# A nanobody against a phage tail assembly chaperone

The nanobody studied here covers a patch of the phage tail assembly chaperone protein where an exposed strand edge lies beside a helix. The strand offers backbone hydrogen bonds, while the helix presents small hydrophobic side chains flanked by acidic and polar ones.

Target sequence: MPIAYTWQFDSLDVFPTYQTVTDAVESMHWRLTADDGLGHQAQAYGEQKTGPIDVNDFIPYDDLTLADVQGWCETQMGPDLDAVKAVLVGQINEQISPTVVSLPPPW

Starting binder sequence: EVQLVESGGGLVQAGDSLRLSCTASGRTSGSYASAWFRQAPGKEREFVSVIISYNGSTDYADSVRGRFSISADSAKNTVYLQMNSLKPEDTAVYYCAVMELEYDGDSVNLERGRHWGQGTQVTVSS

This is the structural model for those sequences.
Amino acid sequence: MPIAYTWQFDSLDVFPTYQTVTDAVESMHWRLTADDGLGHQAQAYGEQKTGPIDVNDFIPYDDLTLADVQGWCETQMGPDLDAVKAVLVGQINEQISPTVVSLPPPW
Amino acid sequence: EVQLVESGGGLVQAGDSLRLSCTASGRTSGSYASAWFRQAPGKEREFVSVIISYNGSTDYADSVRGRFSISADSAKNTVYLQMNSLKPEDTAVYYCAVMELEYDGDSVNLERGRHWGQGTQVTVSS
Repeated sequence: MPIAYTWQFDSLDVFPTYQTVTDAVESMHWRLTADDGLGHQAQAYGEQKTGPIDVNDFIPYDDLTLADVQGWCETQMGPDLDAVKAVLVGQINEQISPTVVSLPPPW
Repeated sequence: EVQLVESGGGLVQAGDSLRLSCTASGRTSGSYASAWFRQAPGKEREFVSVIISYNGSTDYADSVRGRFSISADSAKNTVYLQMNSLKPEDTAVYYCAVMELEYDGDSVNLERGRHWGQGTQVTVSS
């Protein structure tokens, strides 16, 4: 069963004024949920900076979409995204095969 | 800053075994996950294996399950990937990655860092 990954962004940190533009996103507070489709989920979150801001290729804040911000986050994370996904897979596997379980007394 | 050094790569014949090591330095104490990835020429990087420090939980890509084994020696800050029954298809640069984990209820905070090694070449000839 392939893992489904869903992005959310809790907030975006902005420079209220940056060169010629307003509310330029400086960092993204991301959240990534992994779901195996079999009843197991794992979630991670963190902060990712947007990198250099190009005022000549700028999306006004009110026009930003999830897809825009997700694309920025994935690009800037690069190889780190693979490591994040590995952590989430490991967390799901712990749910599937817990190392410790509680049993009622046999008496 | 956490630094990772992979070692153990080389040229081997199909059917041989090889053990990769990934040693971390500069890491503070705490929970972490360690993973192996690989990238063959002209292909995208793919997941190989992961081990979680908290409980020793492991997982493997289907292509290596039953042949590869991941383990850790926390006293040496080292993670191993034992690769048995190697095939030419296993030829790749192998990377280790370490993720510092901070548990926050049902979620994990990964702001502390994600670290990659430089990679080690594994070549399996037929």

Numbering runs sequentially along each chain, without an antibody scheme. All structures and outcomes here are predictions from a model, untested by experiment.

At the start, the binder's CDR3 loop pairs with the target strand at Gln43 and Tyr45, and joins CDR2 and the framework in covering the target helix from Pro79 to Glu94. Each candidate makes edits to the parent sequence, meaning the best binder so far.

## CDR3 along the strand edge

What does Asp104Glu + Ser107Gln do in CDR3? It is predicted to be harmless but no help, so the parent sequence stays. Both longer side chains remain polar and keep their predecessors' hydrogen bonds, Glu104 to target Tyr45 and Gln107 to target Arg31 and Gln43, which may explain the tie.

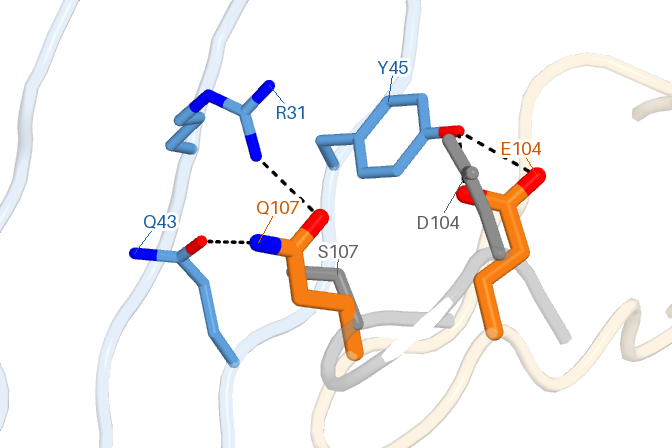
Ser107Gln + Asp104Glu near target Arg31, Gln43 and Tyr45, with old side chains gray, new ones orange and target residues blue. Here and below, any dashes link polar atoms that lie close in one sampled model; the text goes by what most predictions agree on, which may be fewer bonds.

How does Leu101Ser + Asn109Asp + Leu110Gly fare? It comes out far behind in the prediction. The original residues rest against target Val87, Tyr45, Ala44 and Val84, whereas the candidate cannot be placed reliably at all. Removing both leucines probably strips away hydrophobic support.

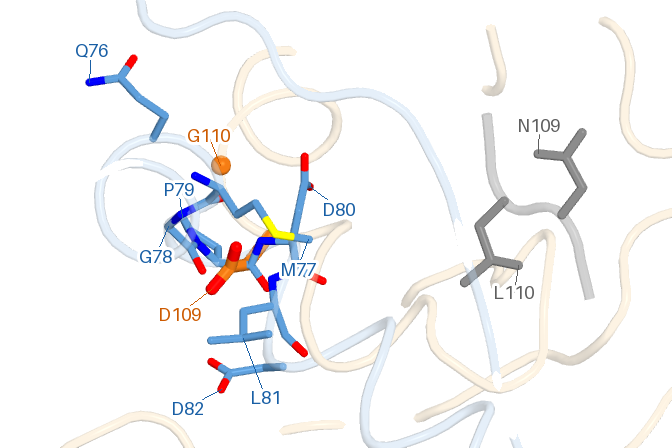
Leu110Gly + Asn109Asp laid onto the earlier pose, with target residues Gln76 through Asp82.

What follows from Tyr103Pro + Ser107Ala? By the model, this candidate is much less likely to bind. Tyr103 had hydrogen-bonded to target Gln91, and Ser107 to target Arg31 and Gln43. Neither new side chain can form such bonds or holds a lasting contact, and the binder sits differently.

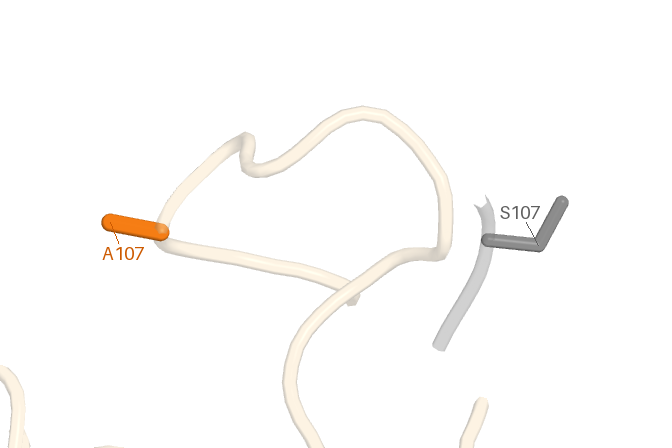
Ser107Ala with the old binder laid onto the new pose and no target residue near enough to draw.

And Met99Phe + Val108Ile? The pair is expected to enhance affinity and enters the parent sequence. Met99 touched target Ala83, Val84 and Val87; Phe99 lies against Asp80 and Ala83 of that helix. Ile108 preserves the strand pairing and also reaches target Gln91. Added hydrophobic bulk may fill the interface better, though neither edit is tested alone.

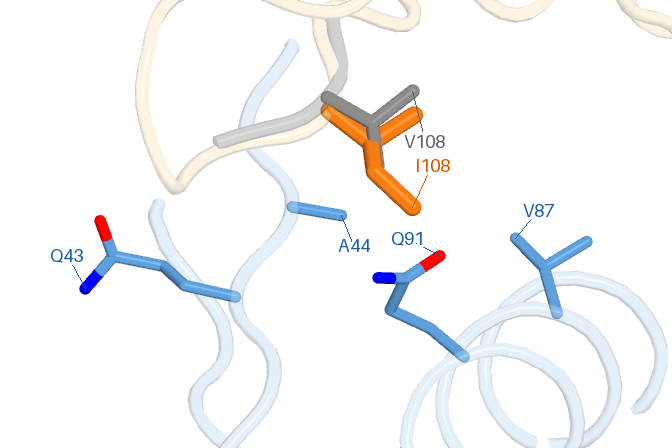
Val108Ile among target Gln43, Ala44, Val87 and Gln91.

## The loops across helix and strand

What happens with Ala33Tyr + Asp59Tyr + Tyr103Asn, one edit in each CDR? The candidate underperforms in silico. Tyr33 gains a hydrogen bond to target Gln91, and position 59 trades contact with target Ala86 for bonds to Gly90 and Glu94 farther along the helix. However, position 103 loses its faint contact, and binder Tyr54 and Asn55 release target Glu94. These losses may outweigh the gains.

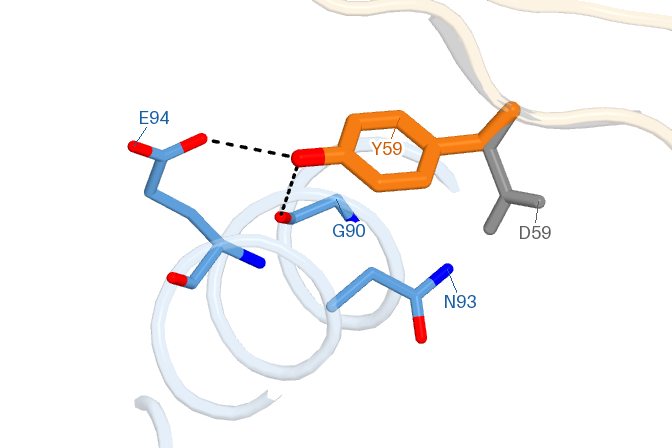
Asp59Tyr near target Gly90, Asn93 and Glu94, with the old binder laid onto the new pose.

How does Tyr103Ala + Leu110Ile compare in CDR3? It is predicted to be harmful. Ala103 gives up a light touch on target Gln91. Ile110 keeps the backbone bond and contact with target Trp30 but, unlike leucine, misses target Ala44 and Val84, suggesting that shape matters even at equal size.

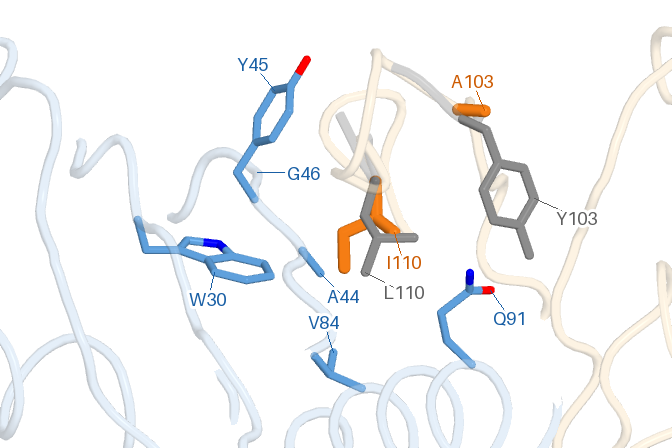
Leu110Ile + Tyr103Ala with target Trp30, Ala44, Tyr45, Val84 and Gln91.

What is the effect of Ile52Ala + Glu111Gly, in CDR2 and CDR3? These edits are expected to reduce affinity. Ala52 falls short of target Val87, which isoleucine reached, and Gly111 only grazes target Tyr45 and Gly46, where glutamate rested. Lost packing is a plausible cause.

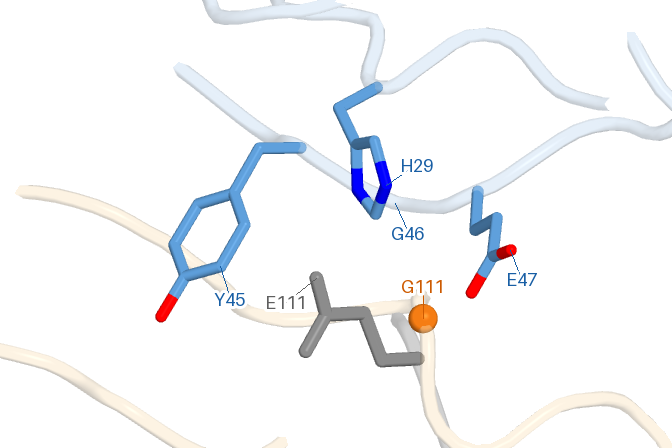
Glu111Gly beside target His29, Tyr45, Gly46 and Glu47.

Where does the CDR3 pair Asp104Tyr + Ser107Thr land? It comes out ahead in the prediction and is carried forward. Tyr104 loses aspartate's hydrogen bond to target Tyr45, and Thr107 leans on target Gln43 where serine bonded to it. The benefit may be indirect: binder Asp106 gains a backbone bond with target Gln43 and a hydrogen bond to target Gln91.

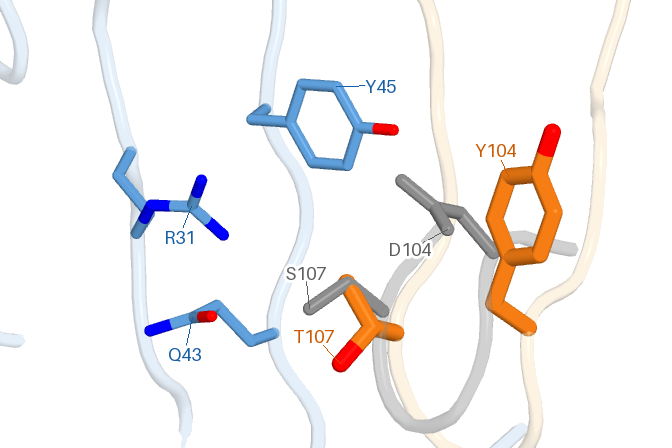
Ser107Thr + Asp104Tyr near target Arg31, Gln43 and Tyr45.

What about Phe99Arg + Gly105His in the same loop? This candidate underperforms badly in silico. Arg99 forms a salt bridge with target Asp80 but gives up the ring's packing on the helix. Position 105 still only brushes target Gln91, while binder Asp106 loses its bonds to target Gln91 and Gln95. The new charge pair apparently cannot compensate.

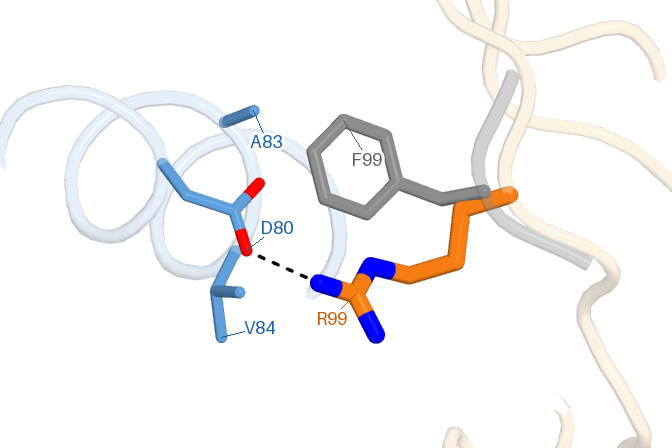
Phe99Arg beside target Asp80, Ala83 and Val84.

How does Tyr54His + Asn109Val turn out? By the model, it is less likely to bind. In CDR2, His54 lacks tyrosine's contact with target Glu94, and neighboring Asn55 loses its bond to that residue. Val109 still touches target Tyr45, but its nonpolar side chain cannot supply asparagine's hydrogen bond.

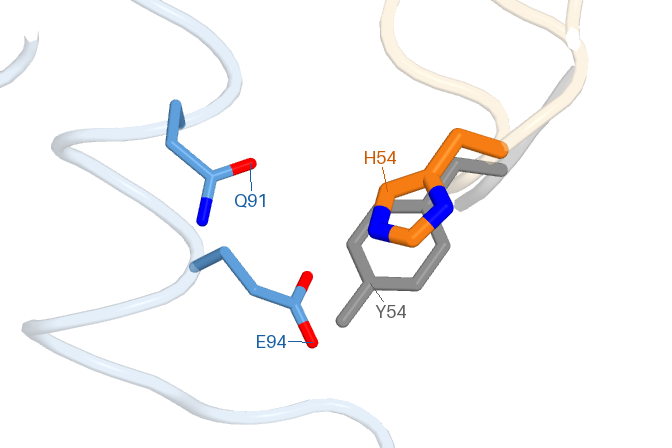
Tyr54His with target Gln91 and Glu94.

## The paired strand and its flanks

What comes of Asn109Leu + Glu111Leu in CDR3? It is expected to reduce affinity sharply. Both positions previously laid polar side chains against target Tyr45. The leucines now take the backbone pairing roles of binder positions 108 and 110, with Leu109 facing target Ala44 and Val87 and Leu111 facing target Trp30. Their tendency to bury may pull the strand one residue out of register.

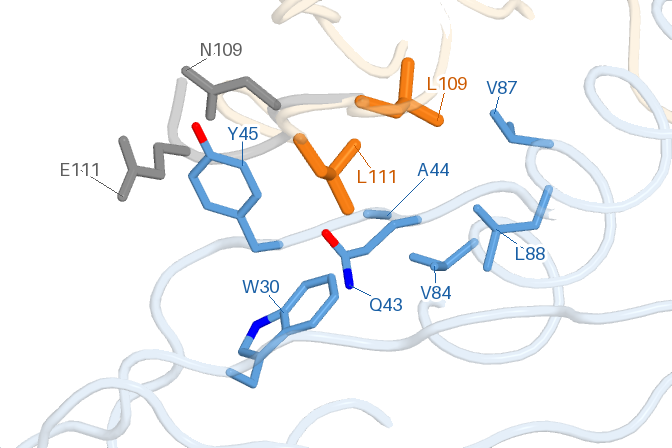
Asn109Leu + Glu111Leu among target Trp30, Gln43, Ala44, Tyr45 and Val87.

What does Ile108Pro + Leu110Ile + Arg114Tyr do to this loop? It is predicted to be very harmful. Proline has no backbone NH, which probably explains why position 108 stops pairing with target Gln43 and Tyr45. Position 110 exchanges its backbone bond for hydrophobic contacts, and Tyr114 loses arginine's salt bridge to target Asp80.

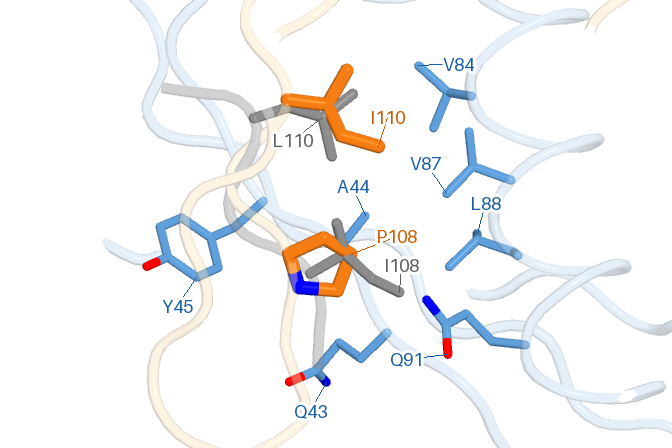
Ile108Pro + Leu110Ile with target Gln43, Ala44, Tyr45, Val84 and Val87.

And Phe99Tyr + Tyr103Gln + Asn109Asp? The candidate falls far behind in the prediction. Position 99 swaps packing against target Asp80 for a hydrogen bond, Gln103 merely skims target Gln91 where tyrosine rested, and binder Asp106 loses that partner. Asp109 retains asparagine's contacts with target Tyr45, but its charge may suit this acidic surface poorly.

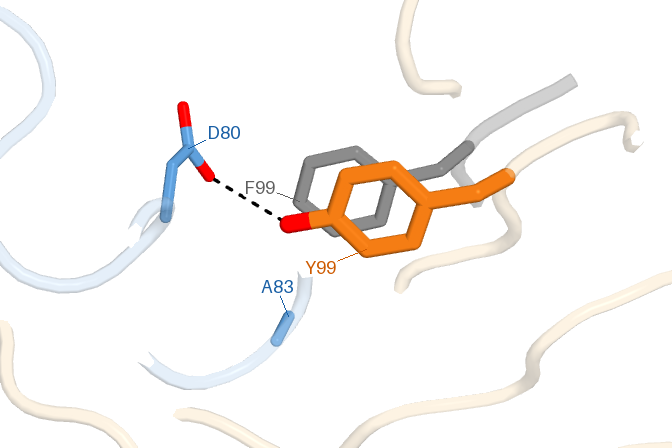
Phe99Tyr beside target Asp80 and Ala83.

How does Ile52Val + Tyr54Gly + Leu110Pro fare, spanning CDR2 and CDR3? The model makes it far less likely to bind. In the parent sequence these positions engage target Val87, Glu94 and Tyr45 respectively; here no dependable arrangement emerges. Proline may break the strand pairing while the smaller CDR2 residues loosen the hold on the helix.

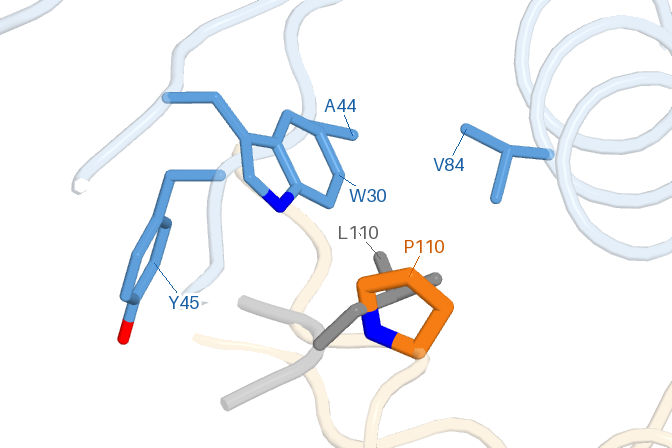
Leu110Pro with target Trp30, Ala44, Tyr45 and Val84.

What results from Ser34Thr + Asn109Lys + Leu110Val? The candidate outperforms in silico and becomes the parent sequence. Position 34, in CDR1, has no stable target contact before or after. Lys109 stays against target Tyr45 without asparagine's hydrogen bond, and Val110 keeps the backbone bond while adding contact with target Trp30. Binder Arg112 gains a salt bridge to target Asp80. Charge and fit may both contribute, but no single edit can be credited.

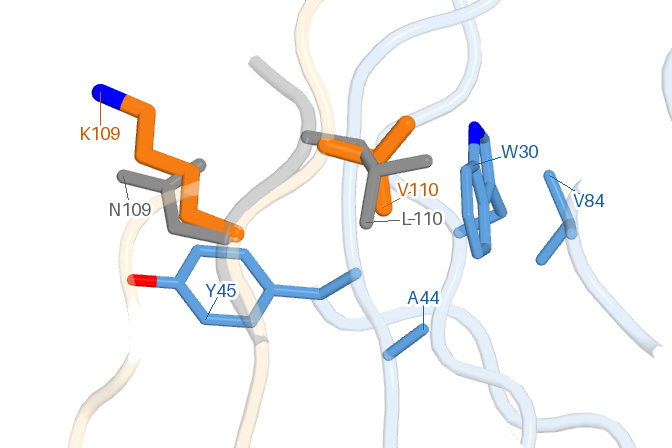
Leu110Val + Asn109Lys near target Trp30, Ala44, Tyr45 and Val84.

Where does Lys109Asp + His115Phe in CDR3 stand? It is expected to reduce affinity greatly. Position 109 still touches target Tyr45 and position 115 remains off the interface, so their contacts explain little. The salt bridge to target Asp80 passes from binder Arg112 to Arg114, and the charge reversal may be unfavorable against an acidic target.

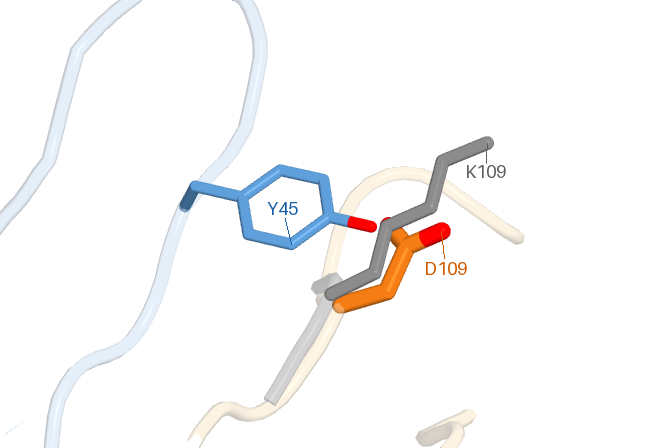
Lys109Asp beside target Tyr45.

What is the effect of Asn55Leu + Ile108Val? The pair comes out behind in the prediction. In CDR2, Leu55 replaces a hydrogen bond to target Glu94 with packing against it and target Gly90. Val108 keeps the strand pairing but touches target Ala44 instead of Val87. Binder Tyr54 and Asp106 also lose bonds to target Gln91, suggesting a looser fit along the helix.

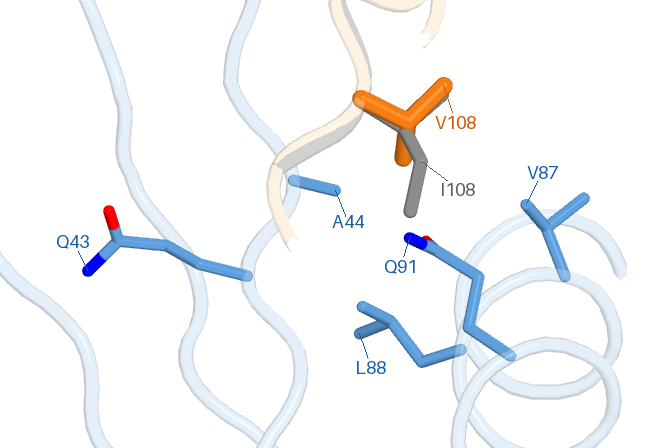
Ile108Val among target Gln43, Ala44, Val87, Leu88 and Gln91.

## The whole interface

The best design carries Ser34Thr + Met99Phe + Asp104Tyr + Ser107Thr + Val108Ile + Asn109Lys + Leu110Val. It comes out far ahead of the start in the prediction, with a confidently modelled interface.

Final binder sequence: EVQLVESGGGLVQAGDSLRLSCTASGRTSGSYATAWFRQAPGKEREFVSVIISYNGSTDYADSVRGRFSISADSAKNTVYLQMNSLKPEDTAVYYCAVFELEYYGDTIKVERGRHWGQGTQVTVSS

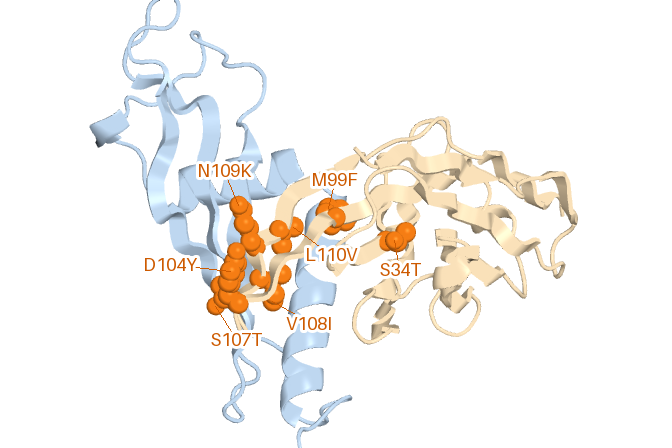
The final complex, with the target pale blue, the binder pale orange and side chains that differ from the start as orange spheres.

Since every candidate combines edits, preferences at single positions are inferences. The predictions favor a CDR3 whose backbone pairs with target Gln43 and Tyr45 through positions 106, 108 and 110. Isoleucine suits 108 and valine or leucine suits 110, alternating with polar residues: lysine or asparagine at 109 and glutamate at 111. Binder positions 104 and 107 accept some variety.

Along the helix, the predictions favor binder Phe99 over target Asp80 and Ala83, hydrophobic Ile52 and Leu101 against target Val87, and Tyr103 against target Gln91. Binder Tyr54, Asn55 and Asp106 supply hydrogen bonds to the helix's polar end, and an arginine pairs with target Asp80.

The modelled results argue against proline or glycine in the binder's paired strand, aspartate at 109, isoleucine at 110, leucines at both 109 and 111, and replacing Tyr103 or trimming the CDR2 contacts. They favor preserving strand register and close packing over adding a polar bond at their expense.